# Reading a minibinder interface on dihydrofolate reductase

A lone tryptophan marks one loop of this site on dihydrofolate reductase from Mycoplasmatota. The site's helices mix nonpolar and charged side chains, and the binder is a helical protein of 71 residues. All structures and binding effects here are predicted by computation rather than measured in a laboratory.

Target sequence: MISIIVAISQNGVIGKGKELPWNYPEDLRYFKQVTSYHTVVMGRTTFEGIVSRLHQPLPNRHNVVVSKNPNWHYPNVTVVHDYQKFLKTPHPDEVFIIGGRNIYQEALPFAKRLYITHIHRHYEGDIYFPEVDFSQFRLIKETFCDEISFCVYERIDSN

Starting binder: MDYERLRKLAEAALEARRRGDPEAYERALRELREALEKVESEEIRRSLRYFFEKYDDPDDILMYLAFYGER

Predicted starting complex, target first:
Amino acid sequence: MISIIVAISQNGVIGKGKELPWNYPEDLRYFKQVTSYHTVVMGRTTFEGIVSRLHQPLPNRHNVVVSKNPNWHYPNVTVVHDYQKFLKTPHPDEVFIIGGRNIYQEALPFAKRLYITHIHRHYEGDIYFPEVDFSQFRLIKETFCDEISFCVYERIDSN
Amino acid sequence: MDYERLRKLAEAALEARRRGDPEAYERALRELREALEKVESEEIRRSLRYFFEKYDDPDDILMYLAFYGER
């Protein structure tokens, strides 16, 4: 099952350069709790940002990096060169798409669940989440925490 | 620099937990709490302190640094 997890400001921002423009510790703890011991999938730019700060892949997860470069590798990381083929492959375990923008955009048609942290404030940024047709999804869980909401949306089956 | 020490201490705590060494775990956590008070950025120091006061889990430090660590 393909899932997306993302935090989005009221004005649609998901990033500013290589950083998040906000600081919500509870959102990062939520991200940890949801994604631990699962597969996480990200673009090379997102992965390199994590490694530049952490000097390792995200711990306690199977890290998958999307890269068209056939020579790109990193220890203990699975590389995907054909992202569309990966997305079309059946995934019996839950796989979390964690960014960035282009990786989210390509995954959206395949996503069964959207884990969206709605940040109820405007933030300045230059990276935006792609538009989502929420009429294709049902809200199945909502948790409020101060100025953020943790929402889980599930795709409505066409059959 | 500040975040390298925090990262290494959080990693040491997680490794000690993984191998079942509670004395090494508590030592790494104590050093991590001391190191976090030396963080120059007030915003980052407050966030890290909040995690320890509420959850006391070194894994939260690594998750925080992965996305908010200095570049």

Each mutant is built on the running best, initially the starting binder, and compared with it.

## L to R at position 65

Problem: What does arginine do at this helix 4 position?

Solution: The mutant scores far below the running best and is dropped. Binder L65 only grazes target R53, and the mutant cannot be placed reliably. Charge repulsion or disturbed binder packing might be responsible.

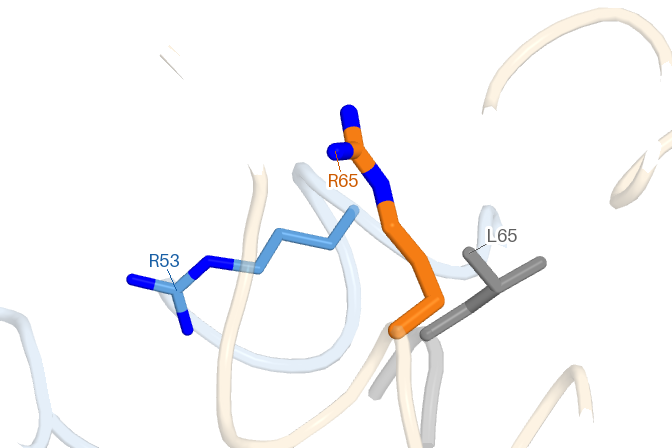
L to R at position 65 is shown with target R53, with the old side chain gray, the new one orange and target residues blue. Here and below, any dashes link polar atoms that lie close in one sampled model; the description keeps to bonds found in a majority of the models.

## Y to F at position 64

Problem: Does removing this helix 4 hydroxyl matter?

Solution: The mutation is predicted to be neutral and is not kept. Phenylalanine still rests against target L28 but loses tyrosine's hydrogen bond and packing with target N23, suggesting that these are dispensable.

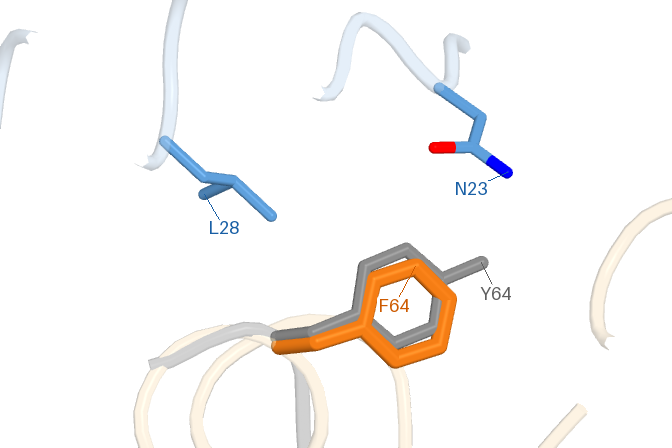
Y to F at position 64 is shown with target N23 and L28.

## E to R at position 43 and F to Q at position 51

Problem: How do these helix 3 mutations fare together?

Solution: They give a poorer predicted binder, so neither stays. Binder R43 only brushes target N23, where glutamate packed, while Q51 adds a hydrogen bond to target P25's backbone. Binder K54 and Y55 lose polar links to target E26. Neither mutation can be blamed separately.

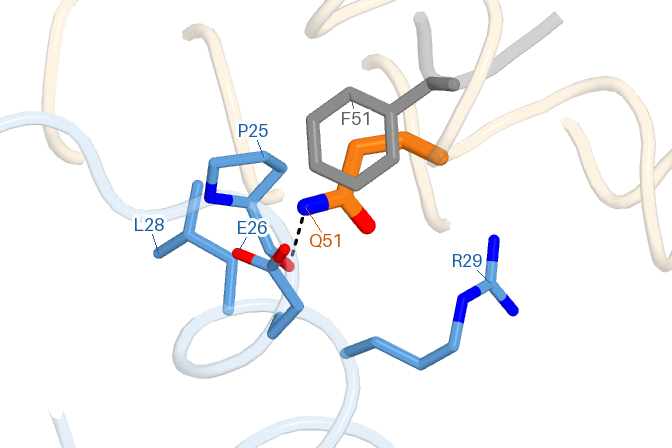
F to Q at position 51 is shown with target P25, E26, L28 and R29.

## E to D at position 4 and M to V at position 63

Problem: What follows from shortening side chains in helices 1 and 4?

Solution: The pair is predicted to be beneficial and joins the running best. Binder D4 lightly meets target H55. V63 retains methionine's packing against target F31 and K32 but leaves L58, and binder D59 gains a salt bridge to target R61. Valine may fit better, though its contribution is not isolated.

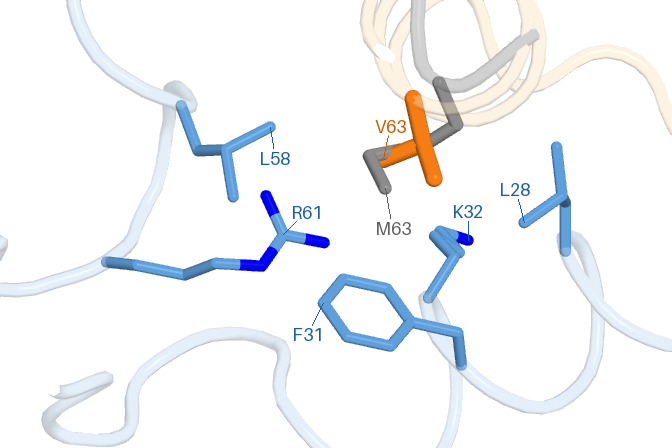
M to V at position 63 is shown with target F31, K32, L58 and R61.

## D to W at position 60

Problem: Can tryptophan replace this helix 4 aspartate?

Solution: It is predicted to diminish binding sharply, so aspartate stays. Tryptophan lies against target L28, R29 and K32 but forfeits the salt bridges to R29 and K32. Extra packing apparently cannot replace complementary charge.

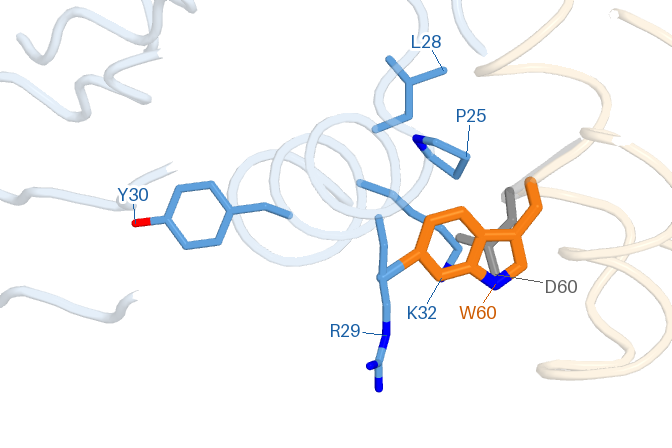
D to W at position 60 is shown with target L28, R29 and K32.

## A to W at position 66

Problem: What happens when this helix 4 alanine grows?

Solution: The mutant is a far poorer predicted binder and is discarded. Binder A66 nestles against target I50 and L54, its backbone hydrogen bonding to target R53. Tryptophan yields no dependable bound arrangement, plausibly for lack of room.

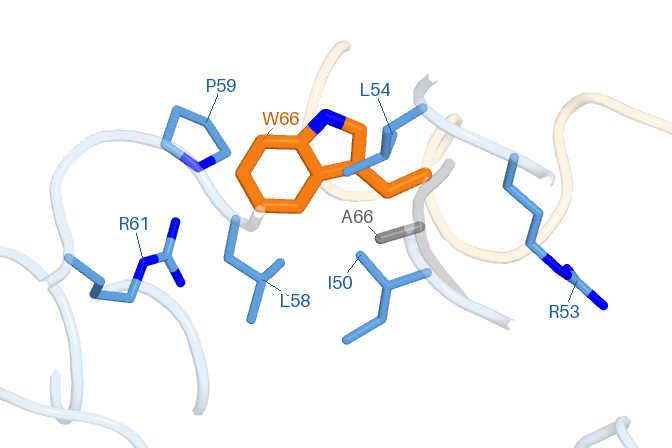
A to W at position 66 is shown with target I50, R53 and L54.

## F to L at position 51

Problem: How does leucine compare with this helix 3 ring?

Solution: It is predicted to boost binding greatly and is carried forward. Leucine keeps contact with target P25 but leaves R29. Binder Y50 and K54 regain polar links to target E26, and binder R7 gains a hydrogen bond to target L54's backbone. A smaller, still nonpolar side chain may let the helix settle better.

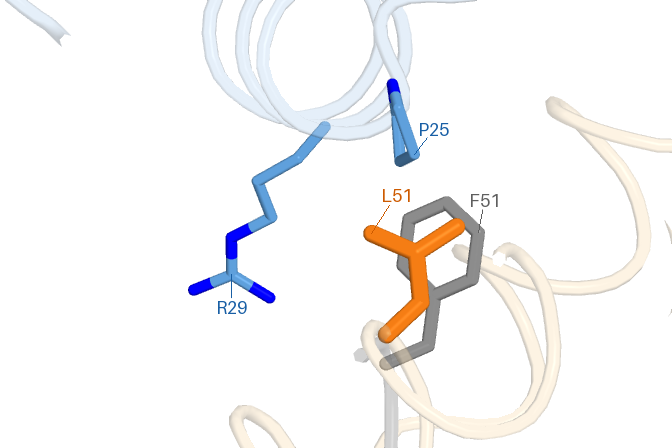
F to L at position 51 is shown with target P25 and R29.

## P to E at position 22

Problem: Does replacing this helix 2 proline change anything?

Solution: The mutant scores about level with the running best, which stands. Neither residue makes lasting contact with the target, which probably explains the tolerance.

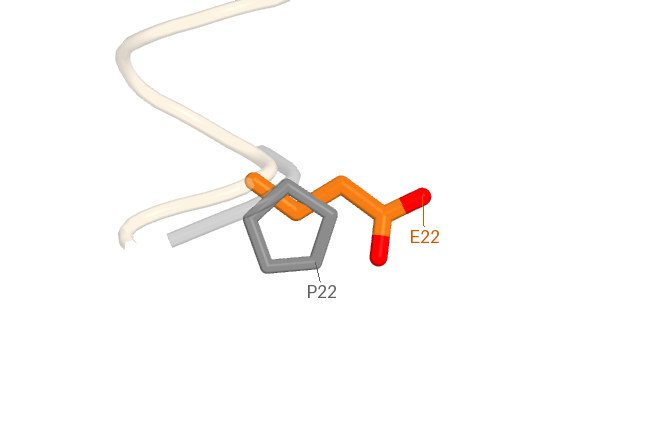
P to E at position 22 is shown, with no target residue near enough to draw.

## D to Y at position 60

Problem: How does tyrosine fare at this helix 4 position?

Solution: It is predicted to be deleterious and is set aside. Its ring packs against target R29 and K32 without aspartate's salt bridges. Although binder Y55 gains a hydrogen bond to target R29, this basic patch again seems to prefer an acid.

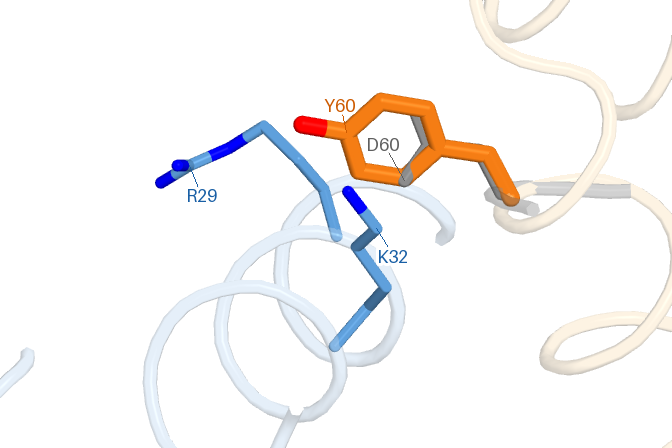
D to Y at position 60 is shown with target R29 and K32.

## I to V at position 61 and Y to L at position 68

Problem: What comes of trimming these helix 4 residues?

Solution: Together the mutations are predicted to be neutral, and neither is adopted. Binder position 61 has no persistent target contact either way. L68 preserves packing with target L20, N23 and L28 but loses tyrosine's packing and backbone hydrogen bond with target W22, which appear optional here.

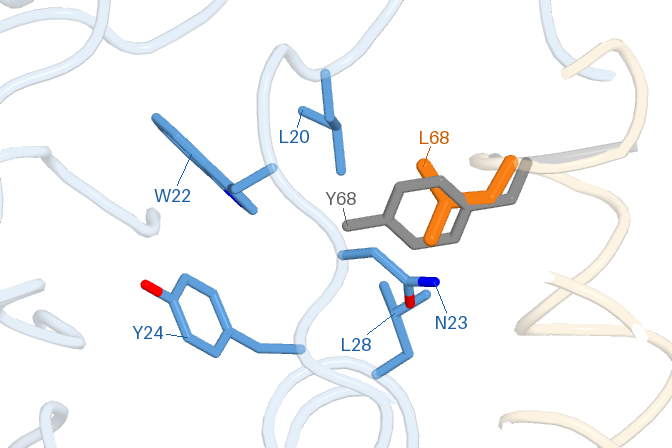
Y to L at position 68 is shown with target L20, W22, N23 and L28.

## L to F at position 14

Problem: What does a ring do at this helix 1 position?

Solution: It makes a better predicted binder, the new running best. Leucine merely skims target N60, whereas phenylalanine packs against P59 and N60. Its longer reach probably helps cover this loop. Elsewhere, binder D59 gains a hydrogen bond to target S36, while helix 1 loses those to target H55 and Q56.

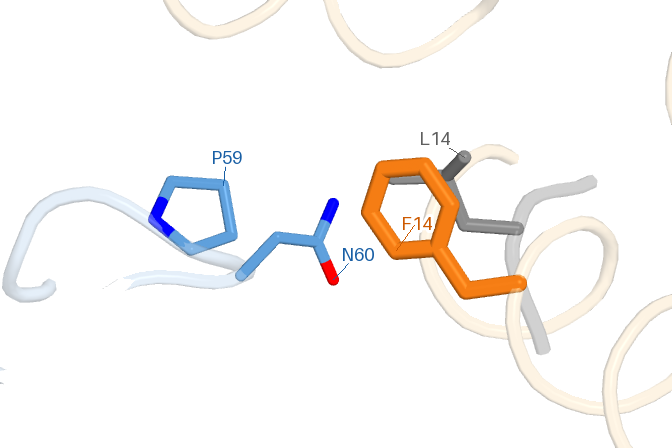
L to F at position 14 is shown with target P59 and N60.

## F to D at position 67

Problem: How does an acid fare in place of this helix 4 ring?

Solution: The mutation is predicted to be strongly deleterious, so phenylalanine remains. Binder F67 sits against target L28, F31 and I50, while aspartate packs only against target L20. Losing that cluster and bringing charge to an oily surface are both likely costs.

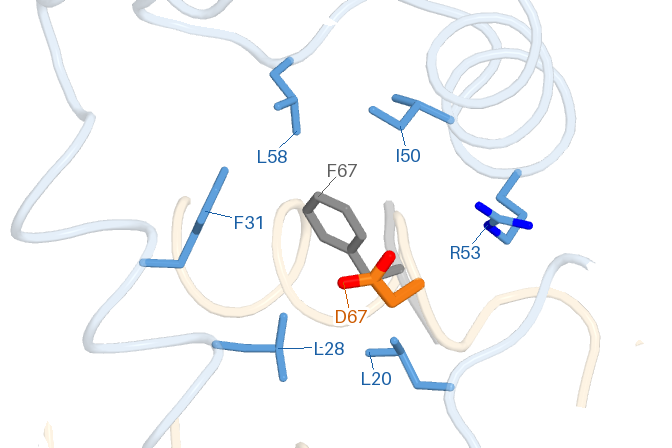
F to D at position 67 is shown with target L20, L28, F31 and I50.

## V to Y at position 63 and Y to K at position 68

Problem: What is the joint effect of these helix 4 mutations?

Solution: The mutant scores far below the running best and is rejected. Binder Y63 keeps target F31 and K32 but trades L28 for L58 and R61. Binder K68 hydrogen bonds to the backbone of target L20 and W22 but loses packing against them and L28. Crowding or lost nonpolar contact could contribute, and the effects cannot be separated.

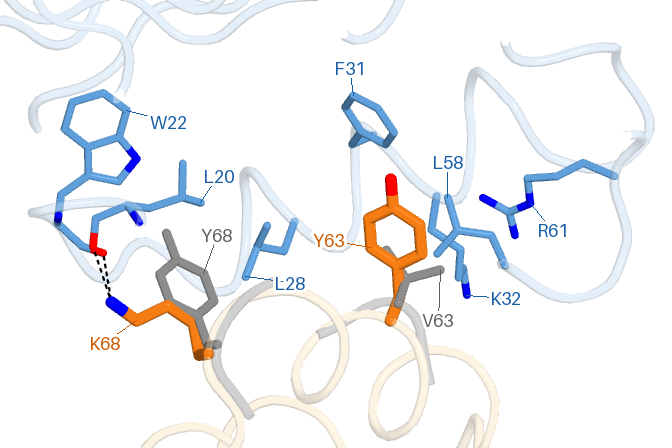
V to Y at position 63 and Y to K at position 68 are shown with target L20, W22, L28, F31, K32, L58 and R61.

## R to Y at position 7 and D to Q at position 60

Problem: What happens when these charges leave helices 1 and 4?

Solution: The pair is predicted to diminish binding greatly and is not retained. Binder Y7 hydrogen bonds to target Q56 but gives up arginine's contacts with L54 and H55. Binder Q60 hydrogen bonds to target L28's backbone but lacks the salt bridges to R29 and K32. This fits the earlier position 60 results, though either mutation may contribute.

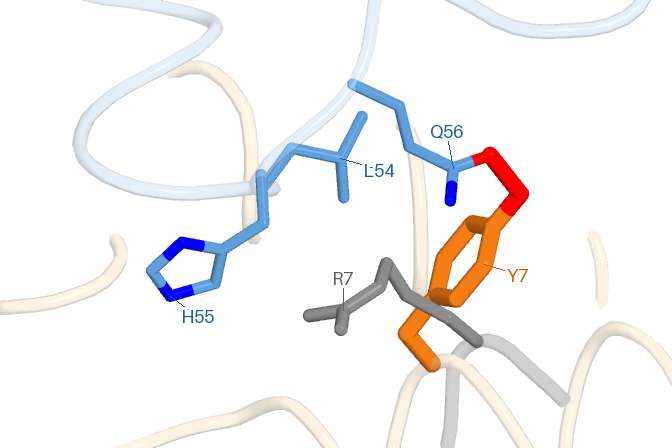
R to Y at position 7 is shown with target L54, H55 and Q56.

## V to L at position 63

Problem: Does one extra carbon matter here in helix 4?

Solution: Leucine gives a much poorer predicted binder, so valine stays. It keeps target F31 and reaches R61 but loses valine's packing against L28 and K32. Shape therefore seems to matter beyond hydrophobicity alone.

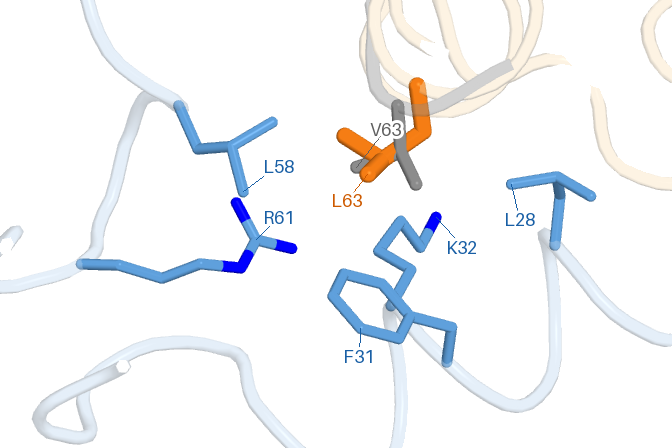
V to L at position 63 is shown with target L28, F31, K32 and R61.

## D to G at position 2

Problem: What does glycine do near the binder's N terminus?

Solution: The predicted effect is neutral, leaving the running best unchanged. Aspartate's glancing contact with target H55 disappears, and binder D4 gains a hydrogen bond there. The position appears peripheral.

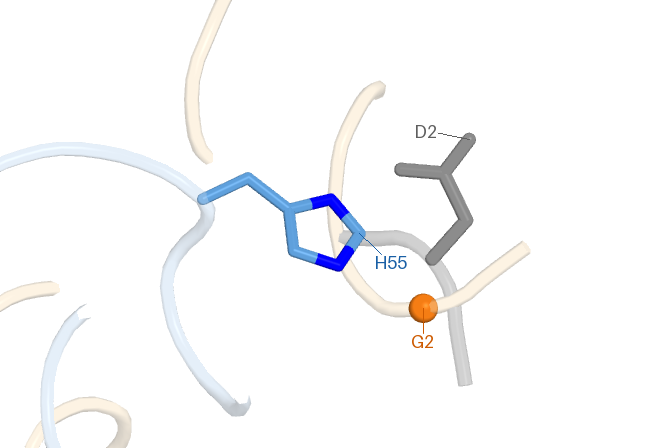
D to G at position 2 is shown with target H55.

## What the target wants from a binder

The overall best is a far better predicted binder than the start, and its interface is modelled with confidence. It carries E to D at position 4, L to F at position 14, F to L at position 51 and M to V at position 63.

Final binder: MDYDRLRKLAEAAFEARRRGDPEAYERALRELREALEKVESEEIRRSLRYLFEKYDDPDDILVYLAFYGER

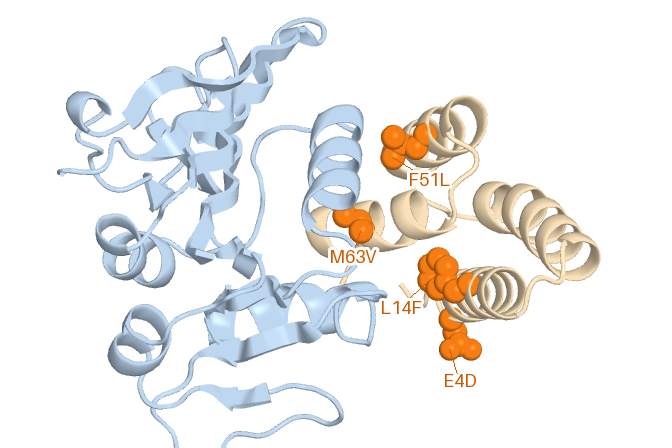
The final complex is shown with the target pale blue, the binder pale orange and side chains that differ from the start as orange spheres.

The predictions favor a closely fitted nonpolar face on binder helix 4, with valine at 63, alanine at 66 and phenylalanine at 67 covering target L28, F31 and I50. Binder position 68 appears to accept tyrosine or leucine. Around this core, they favor binder aspartate at 60 for target R29 and K32, leucine at 51 against target P25, and phenylalanine at 14 over target P59 and N60.

They argue against removing the binder's charge at 60, adding bulk at 63 or 66, and placing arginine at 65 or aspartate at 67.